# Nanobody variants against a Moraxella single-stranded DNA-binding protein

Target, Moraxella single-stranded DNA-binding protein (possibly a single domain): MKMLVESINRVKRSGKSKNGNDYTIDVTEVVVKVPYDNADGFGSKFITYPYGKSDNFEKLQTLRGKLPIELDIELGSELNQYSQPVTVVNDIKLPTVKTA

Starting nanobody, numbered sequentially along the chain: QVQLVESGGGLVQAGGSLRLSCAASGNIGKLKIMGWYRQTPGSQRELVATILWYRALKAGNTNYVDSVKGRFTISGDNAKNTVYLQMSSLKPEDTAVYYCNLENFPEGSDDSDDYWGQGTQVTVSS

The predicted pose of the binder on its target:
């Protein structure tokens, strides 16, 4: 589906917590802007979808300087370990040709 | 300020089950580690189970102390900043005060803030 992509972020962190827990985060985030207008409010909301790891961020580097832009995004659903559905990006179809 | 509210402890016969709950409130960041530790009198506080969160995602593996693997399951509801410990096949050795812990990583910080609940007693009779 076509969605207005506001930002693309790489979140890559690792370390050991104060209580000795190792942690590792490697996520690409795609932030989309969604219009909303109802009796209780109006304007826009931002939704952040995970899109794999940092290798996906590298694939999206060609969009640097071009956001916000409408992109064709394939959404999917994954179960987390809490048995709750999480919406993720499965694929983003990048523009192949742009004519002036 | 962060506040942790624990519930679900009590007295149970060996072989029984309990479910602990811990709800966090306050200024909680996107990145956090939540979990459960336990302590008996005269001993150091022992990690039981922890889970790493980043937003609504599990950002890493759950951790369990070996003595509870296969018997205890940590889970959570990130939208409510709540973690659960499902305890099954309970043994008298599981008798302890169980403490909820939150390690909160503020935005822009390389270090965590450490918060503890008041503790809830779990007693397993033989």
């Amino acid at each position: 589906m076509k969605m207005l992509v506001e930002s693309i972020n790489r979140v890559k962190r690792s370390g050991k917590s104060k209580n000795g827990n190792d942690y590792t985060i490697d996520v690409t985030e795609v932030v989309v802007k969604v219009p909303y207008d109802n009796a209780d409010g109006f304007g826009s909301k931002f939704i952040t979808y995970p899109y794999g790891k940092s290798d996906n961020f590298e694939k999206l580097q060609t969009l640097r300087g071009k956001l916000p832009i409408e992109l064709d995004i394939e959404l999917g659903s994954e179960l987390n370990q809490y048995s709750q559905p999480v919406t993720v990006v499965n694929d983003i179809k990048l523009p192949t040709v742009k004519t002036a | 300020q962060v506040q942790l509210v624990e519930s679900g402890g009590g007295l149970v016969q060996a072989g029984g089950s309990l479910r602990l709950s811990c709800a966090a409130s306050g200024n909680i960041g996107k990145l956090k580690i939540m979990g459960w530790y336990r302590q008996t009198p005269g001993s150091q506080r022992e990690l039981v189970a922890t889970i790493l969160w980043y937003r609504a995602l599990k950002a890493g593996n759950t951790n369990y102390v070996d003595s509870v693997k296969g018997r205890f399951t940590i889970s959570g509801d990130n939208a409510k900043n709540t973690v659960y410990l499902q305890m099954s096949s309970l043994k008298p050795e599981d008798t302890a005060v169980y403490y909820c812990n939150l390690e909160n990583f503020p935005e822009g910080s390389d270090d965590s803030d450490d918060y503890w609940g008041q503790g809830t007693q779990v007693t397993v009779s033989s």

All structures and binding effects described here were computed, not measured.

## CDR2 and its neighbouring loops

Trial 1 combined the binder swaps p.Leu52Trp, p.Lys58Ile and p.Ser112Glu, and predicted affinity rose. In CDR2, the larger Trp52 extended leucine's contact with target Tyr23 to Thr24 and Ile25. Ile58 lay against target Ile25 and Val27, whereas lysine had only grazed Gln81. In CDR3, Glu112 added packing and hydrogen bonding at target Ser17 and Lys18. No swap could be credited alone, and all three were carried forward in the incumbent, the best design so far.

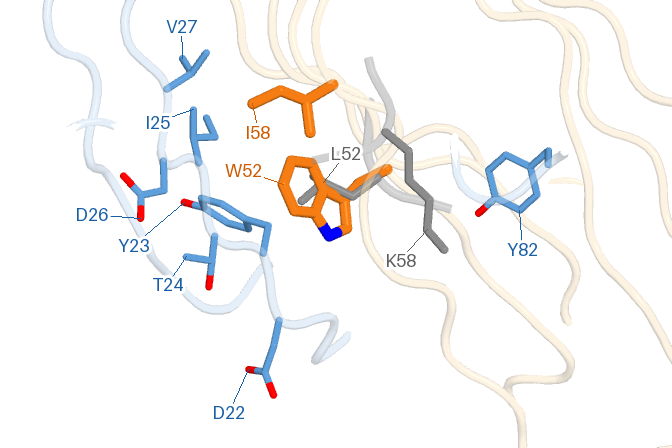
The p.Leu52Trp and p.Lys58Ile swaps near target Tyr23, Thr24, Ile25 and Val27, with old side chains gray, new ones orange and target residues blue. These views use one predicted model apiece and draw its polar contacts as dashes; only those that persist from model to model count as bonds in the text.

Trial 2, with p.Leu31Val, p.Tyr54Met and p.Ala59Gly, ranked far worse than the incumbent and could not be placed reliably on the target. The swaps trimmed side chains that had covered target Tyr23 and Ile25 (binder Leu31, in CDR1), Val11 and Ile25 (Tyr54), and Asn80 and Tyr82 (Ala59).

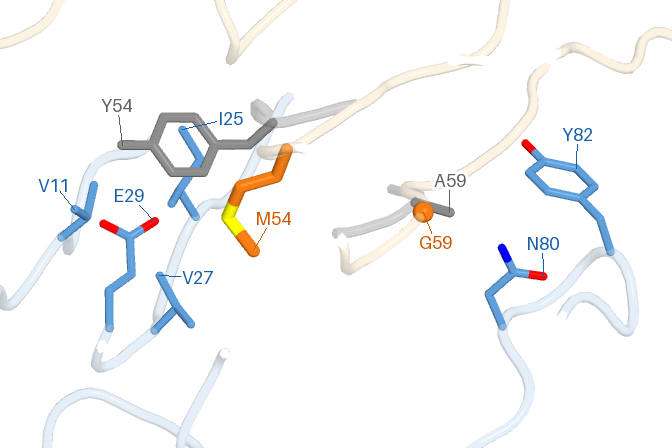
The p.Tyr54Met and p.Ala59Gly swaps beside target Val11, Ile25, Glu29, Asn80 and Tyr82.

In trial 3, p.Leu31Asn, p.Arg55Lys and p.Glu103Thr sent computed binding sharply down, leaving no trustworthy complex. Together they made a hydrophobic contact residue polar, altered the salt-bridge partner of target Glu29, and removed a carboxylate that had hydrogen-bonded to target Ser17, Lys18, Asn19 and Asn21. Any of these could have been responsible.

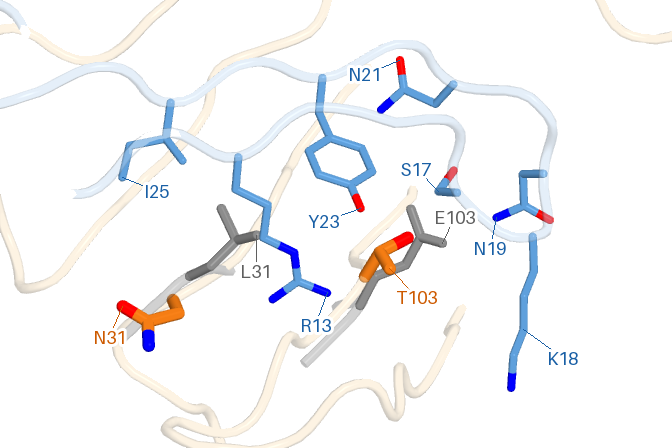
The p.Glu103Thr and p.Leu31Asn swaps with target Ser17, Lys18, Asn19, Asn21, Tyr23 and Ile25.

Trial 4 tested p.Tyr54Asn alone, and the modelled interaction became much weaker, with no dependable binding geometry. Tyrosine had rested on target Val11 and Ile25 while hydrogen-bonding to Glu29. A short, polar amide was presumably unable to cover that hydrophobic patch.

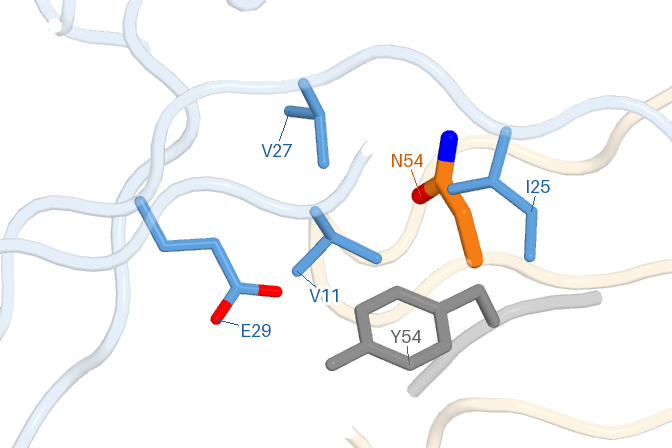
The p.Tyr54Asn swap facing target Val11, Ile25, Val27 and Glu29.

With p.Tyr54Phe in trial 5, predicted affinity was essentially unchanged, and the incumbent kept tyrosine. Phenylalanine gave up the hydrogen bond to target Glu29 but still covered Val11 and Ile25 and also reached Val27. This suggested that the ring mattered more than the hydroxyl.

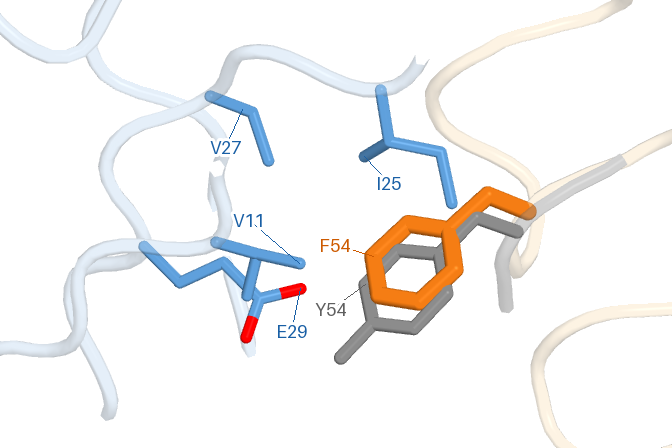
The p.Tyr54Phe swap among target Val11, Ile25, Val27 and Glu29.

## The target's Ser17–Asn21 segment and adjoining strand

Trial 6 paired p.Glu103Ile with p.Glu112Phe and ranked far worse, its position on the target uncertain. Both glutamates had made hydrogen bonds within the polar stretch from target Ser17 to Asn21. Hydrophobic side chains cannot make such bonds, which probably explained the loss.

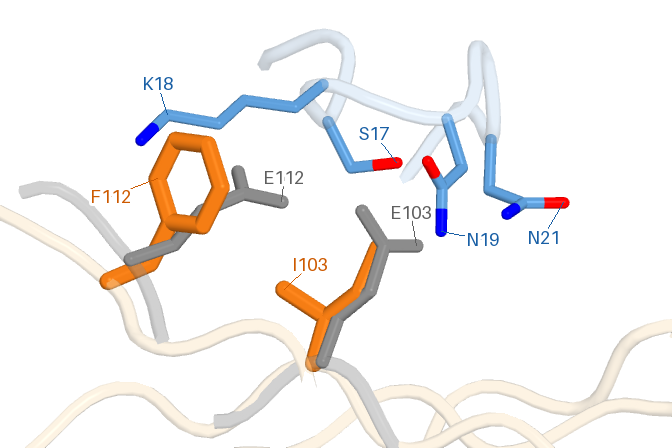
The p.Glu112Phe and p.Glu103Ile swaps, laid onto the earlier design's pose, near target Ser17, Lys18, Asn19 and Asn21.

Computed binding went up with p.Ile58Gln in trial 7. Glutamine retained contact with target Ile25, let go of Val27, and hydrogen-bonded to the backbone of Thr24 and Asp26. Its amide, able both to donate and to accept, appeared to suit this exposed backbone. Binder Tyr54 now reached target Val27, and Gln58 joined the incumbent.

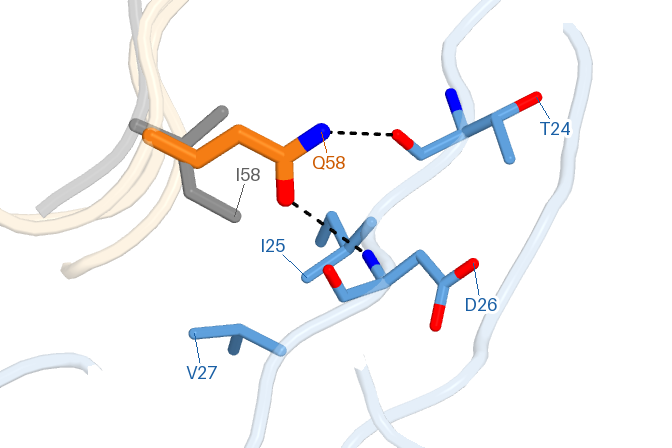
The p.Ile58Gln swap alongside target Thr24, Ile25, Asp26 and Val27.

Trial 8 applied p.Tyr54Asn to this incumbent, and predicted affinity fell steeply. Again no credible complex emerged, consistent with a need for a ring over target Val11, Ile25 and Val27.

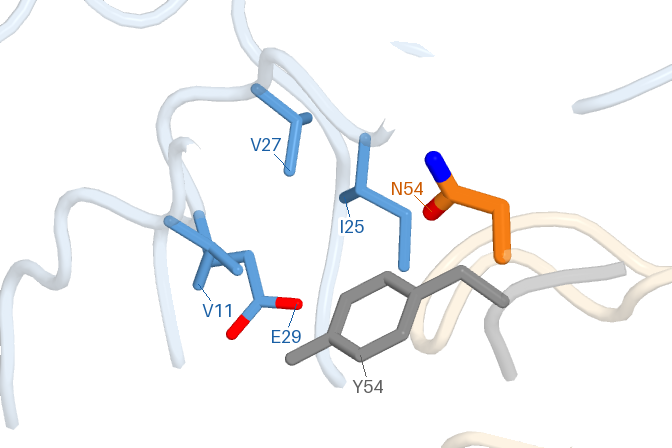
The p.Tyr54Asn swap with target Val11, Ile25, Val27 and Glu29.

Trial 9 introduced p.Ile33Tyr and p.Gln58Tyr, which made the modelled interaction far weaker and left the binding geometry unresolved. Binder Ile33, in CDR1, had sat against target Asn21, and Gln58 along the backbone of target Thr24 and Asp26. Bulky rings may have crowded either site.

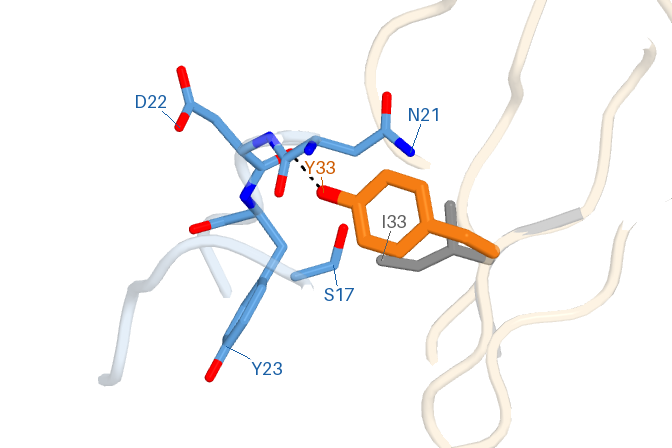
The p.Ile33Tyr swap near target Ser17, Asn21, Asp22 and Tyr23.

The p.Glu103Asn variant of trial 10 ranked worse. Asparagine hydrogen-bonded to target Ser17 and Asn19, but lost glutamate's bonds to Asn21 and to the backbone of Lys18 and Asn19. The shorter, neutral side chain seemed a poorer match for a loop rich in hydrogen-bond donors.

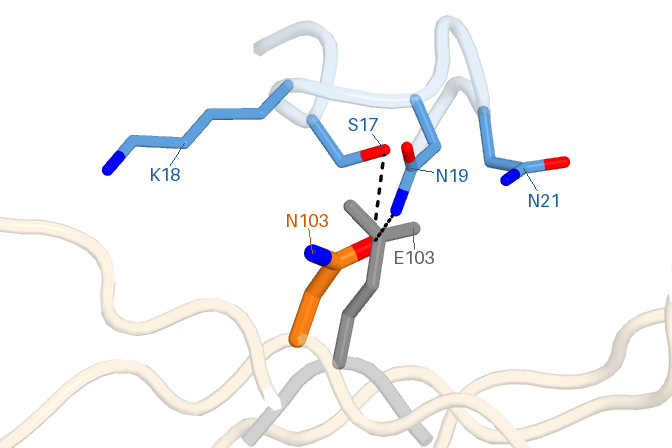
The p.Glu103Asn swap at target Ser17, Lys18, Asn19 and Asn21.

## The strand surface around target Glu29

In trial 11, p.Leu57Phe and p.Ser109Met together strengthened the modelled interaction. In CDR2, Phe57 kept leucine's contacts with target Glu29, Thr48 and Pro50, and traded Tyr49 for Val27 and Val86. In CDR3, Met109 lay against target Val11 and Arg13, where serine had made no lasting contact. Both plausibly buried more nonpolar surface, and both were retained. Meanwhile, binder Gln58 lost its contacts with target Thr24 and Ile25.

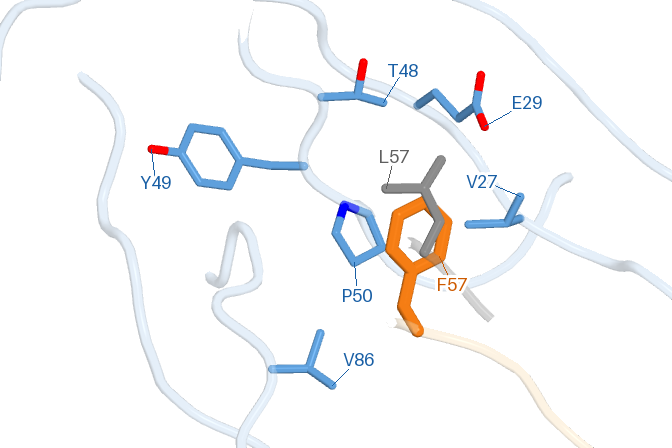
The p.Leu57Phe swap with target Val27, Glu29, Thr48, Tyr49, Pro50 and Val86.

Trial 12 made the swap p.Ala56Val, and computed binding went down. Either residue only brushed target Asn80 and Val86, so the direct contacts did not explain the decline. Elsewhere, binder Asn61 and Thr62 lost hydrogen bonds to target Tyr82 and Asn21, respectively.

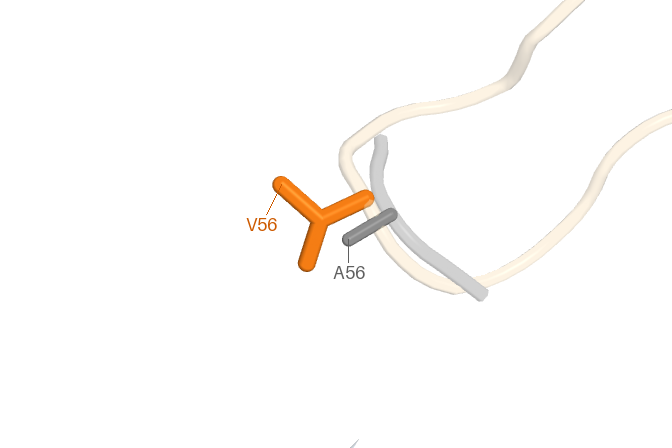
The p.Ala56Val swap, with no target residue close enough to be drawn.

Predicted affinity fell with p.Arg55Tyr in trial 13. Tyrosine still touched target Thr48, but arginine's packing and salt bridge with Glu29 disappeared. Removing the positive charge opposite this acidic residue was the likely cost.

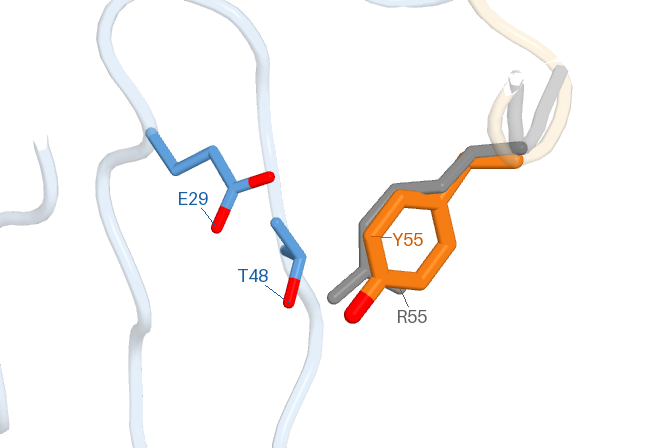
The p.Arg55Tyr swap opposite target Glu29 and Thr48.

## Contacts around target Tyr23, Ile25 and Val27

Trial 14, combining p.Leu31His and p.Phe105Tyr, ranked far worse. His31 touched target Tyr23 and Ile25 as leucine had, while Tyr105 in CDR3 lost phenylalanine's faint contact with target Ser17 and Tyr23. The more polar groups may have been costly to bury, but these modest contact changes did not account for so large a drop.

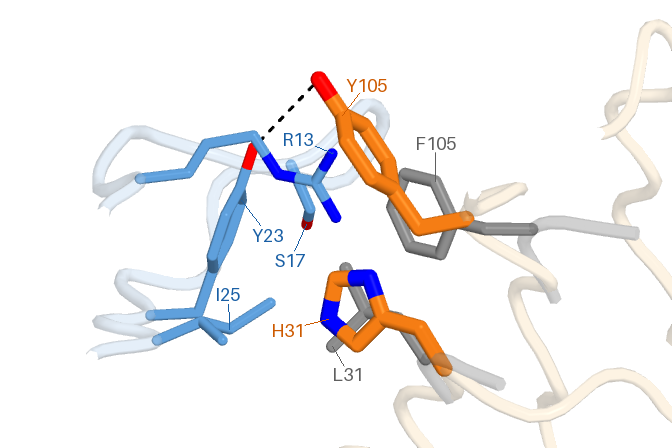
The p.Leu31His and p.Phe105Tyr swaps near target Arg13, Ser17, Tyr23 and Ile25.

Trial 15 restored isoleucine with p.Gln58Ile, and predicted affinity rose greatly. Ile58 gave up the hydrogen bond to the backbone of target Asp26 and only skimmed Ile25 and Val27. However, binder Trp52 regained target Ile25 and hydrogen-bonded to the backbone of Asp22, while binder Gly60 bonded to target Tyr82. The benefit may therefore have been indirect. This variant became the incumbent, and the contrast with trial 7 suggested that the preference at position 58 had shifted once Phe57 and Met109 were present.

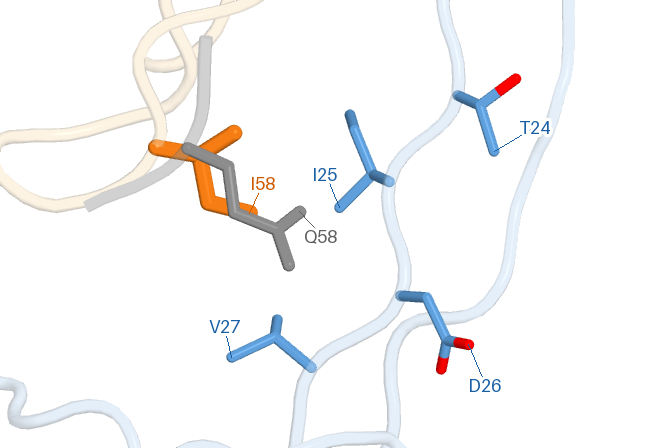
The p.Gln58Ile swap beside target Thr24, Ile25, Asp26 and Val27.

With p.Leu31Ala and p.Ile58Leu in trial 16, computed binding went far down. Alanine no longer reached target Tyr23 and Ile25, Leu58 settled on target Val27, and binder Trp52 lost its bond to target Asp22. Lost hydrophobic cover at position 31 was a plausible cause, though the swaps were not tested separately.

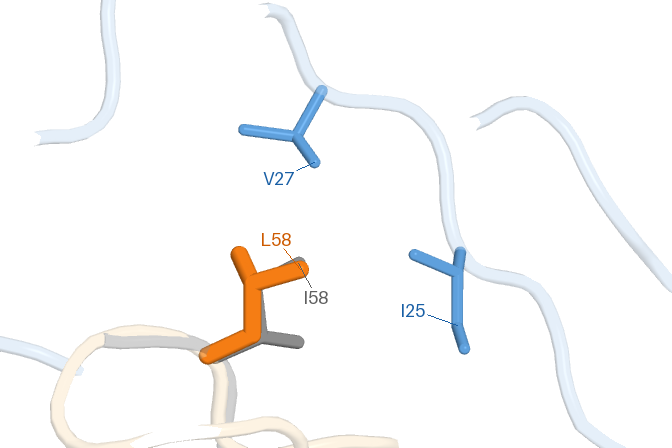
The p.Ile58Leu swap next to target Ile25 and Val27.

## The flanking target loops and strands

Trial 17 joined p.Ile33Met to p.Ile51Glu, and the modelled interaction weakened greatly. Yet Met33 spread from target Asn21 to Ser17 and Tyr23, and Glu51 in CDR2 added a hydrogen bond to isoleucine's packing on target Tyr82. Partial burial of a charge may have outweighed these gains. Binder Gly60 and Asn61 also lost bonds to target Tyr82 and Gln81, respectively.

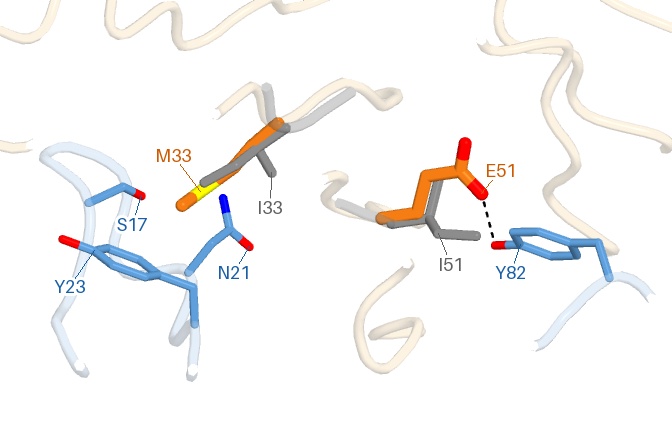
The p.Ile33Met and p.Ile51Glu swaps with target Ser17, Asn21, Tyr23 and Tyr82.

Trial 18 comprised p.Thr50Leu, p.Ile58Leu and p.Glu112Tyr, and ranked far worse. Lacking a hydroxyl, Leu50 in CDR2 could not keep threonine's hydrogen bond to target Asn21. Tyr112 lost target Ser17 and part of the bonding to Lys18. Although Leu58 rested on target Ile25 and Val27, binder Trp52 disengaged from target Asp22 and Ile25. The losses could not be apportioned among the swaps.

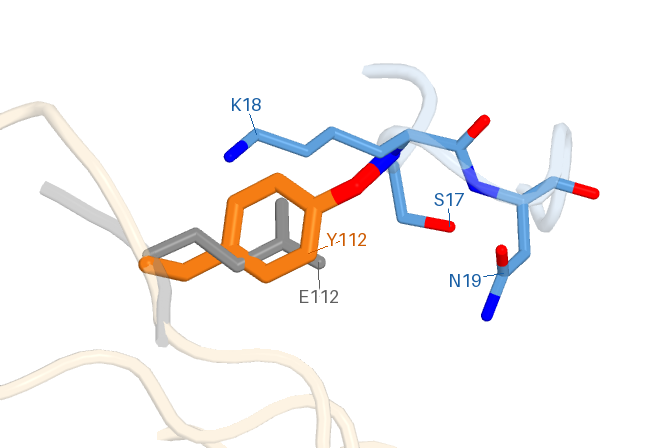
The p.Glu112Tyr swap by target Ser17, Lys18 and Asn19.

In trial 19, p.Phe57Leu, p.Met109Thr and p.Asp111Glu lowered predicted affinity sharply. Leu57 kept target Thr48 and Pro50 but not Val27 or Glu29. Thr109 lost target Arg13, as did the salt bridge from binder Asp110. Neither acidic residue at binder position 111 made a persistent contact, so the smaller side chains at 57 and 109 were the likelier causes.

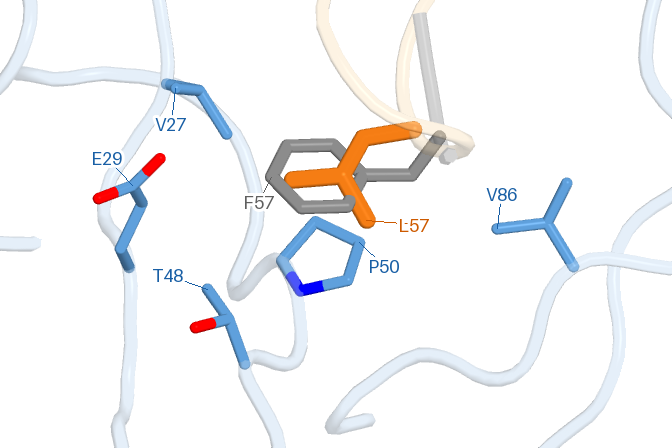
The p.Phe57Leu swap over target Val27, Glu29, Thr48, Pro50 and Val86.

## The interface as a whole

The best design overall came from trial 15 and carried p.Leu52Trp, p.Leu57Phe, p.Lys58Ile, p.Ser109Met and p.Ser112Glu. It ranked far better than the starting nanobody, and its interface was modelled with confidence.

Final nanobody: QVQLVESGGGLVQAGGSLRLSCAASGNIGKLKIMGWYRQTPGSQRELVATIWWYRAFIAGNTNYVDSVKGRFTISGDNAKNTVYLQMSSLKPEDTAVYYCNLENFPEGMDDEDDYWGQGTQVTVSS

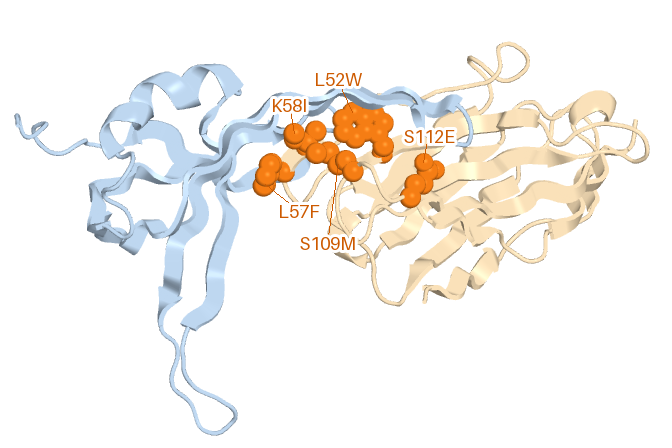
The whole final complex, with the target pale blue, the binder pale orange and side chains that differ from the start as orange spheres.

The predictions favored large hydrophobic side chains over the target's strands: binder Trp52 across target Tyr23 to Ile25, an aromatic ring (tyrosine or phenylalanine) at binder position 54 over target Ile25, and binder Phe57 across target Val27, Thr48 and Pro50. Binder Leu31 on target Tyr23 and Ile25 and binder Met109 on target Arg13 extended this cover. Isoleucine was preferred to glutamine at binder position 58 in the final setting, despite little direct contact.

Around that surface, the predictions favored matched polar partners: binder Arg55 for target Glu29, and binder Glu103 for target Ser17 to Asn21, supported by binder Thr50 and Glu112. Single swaps argued against a small polar residue at binder position 54, tyrosine at 55, valine at 56 and a shorter, neutral residue at 103. Combined swaps argued, less conclusively, against smaller or more polar residues at 31, a charge at 51, and hydrophobic replacements for the binder residues that hydrogen-bonded to the target's Ser17–Asn21 segment.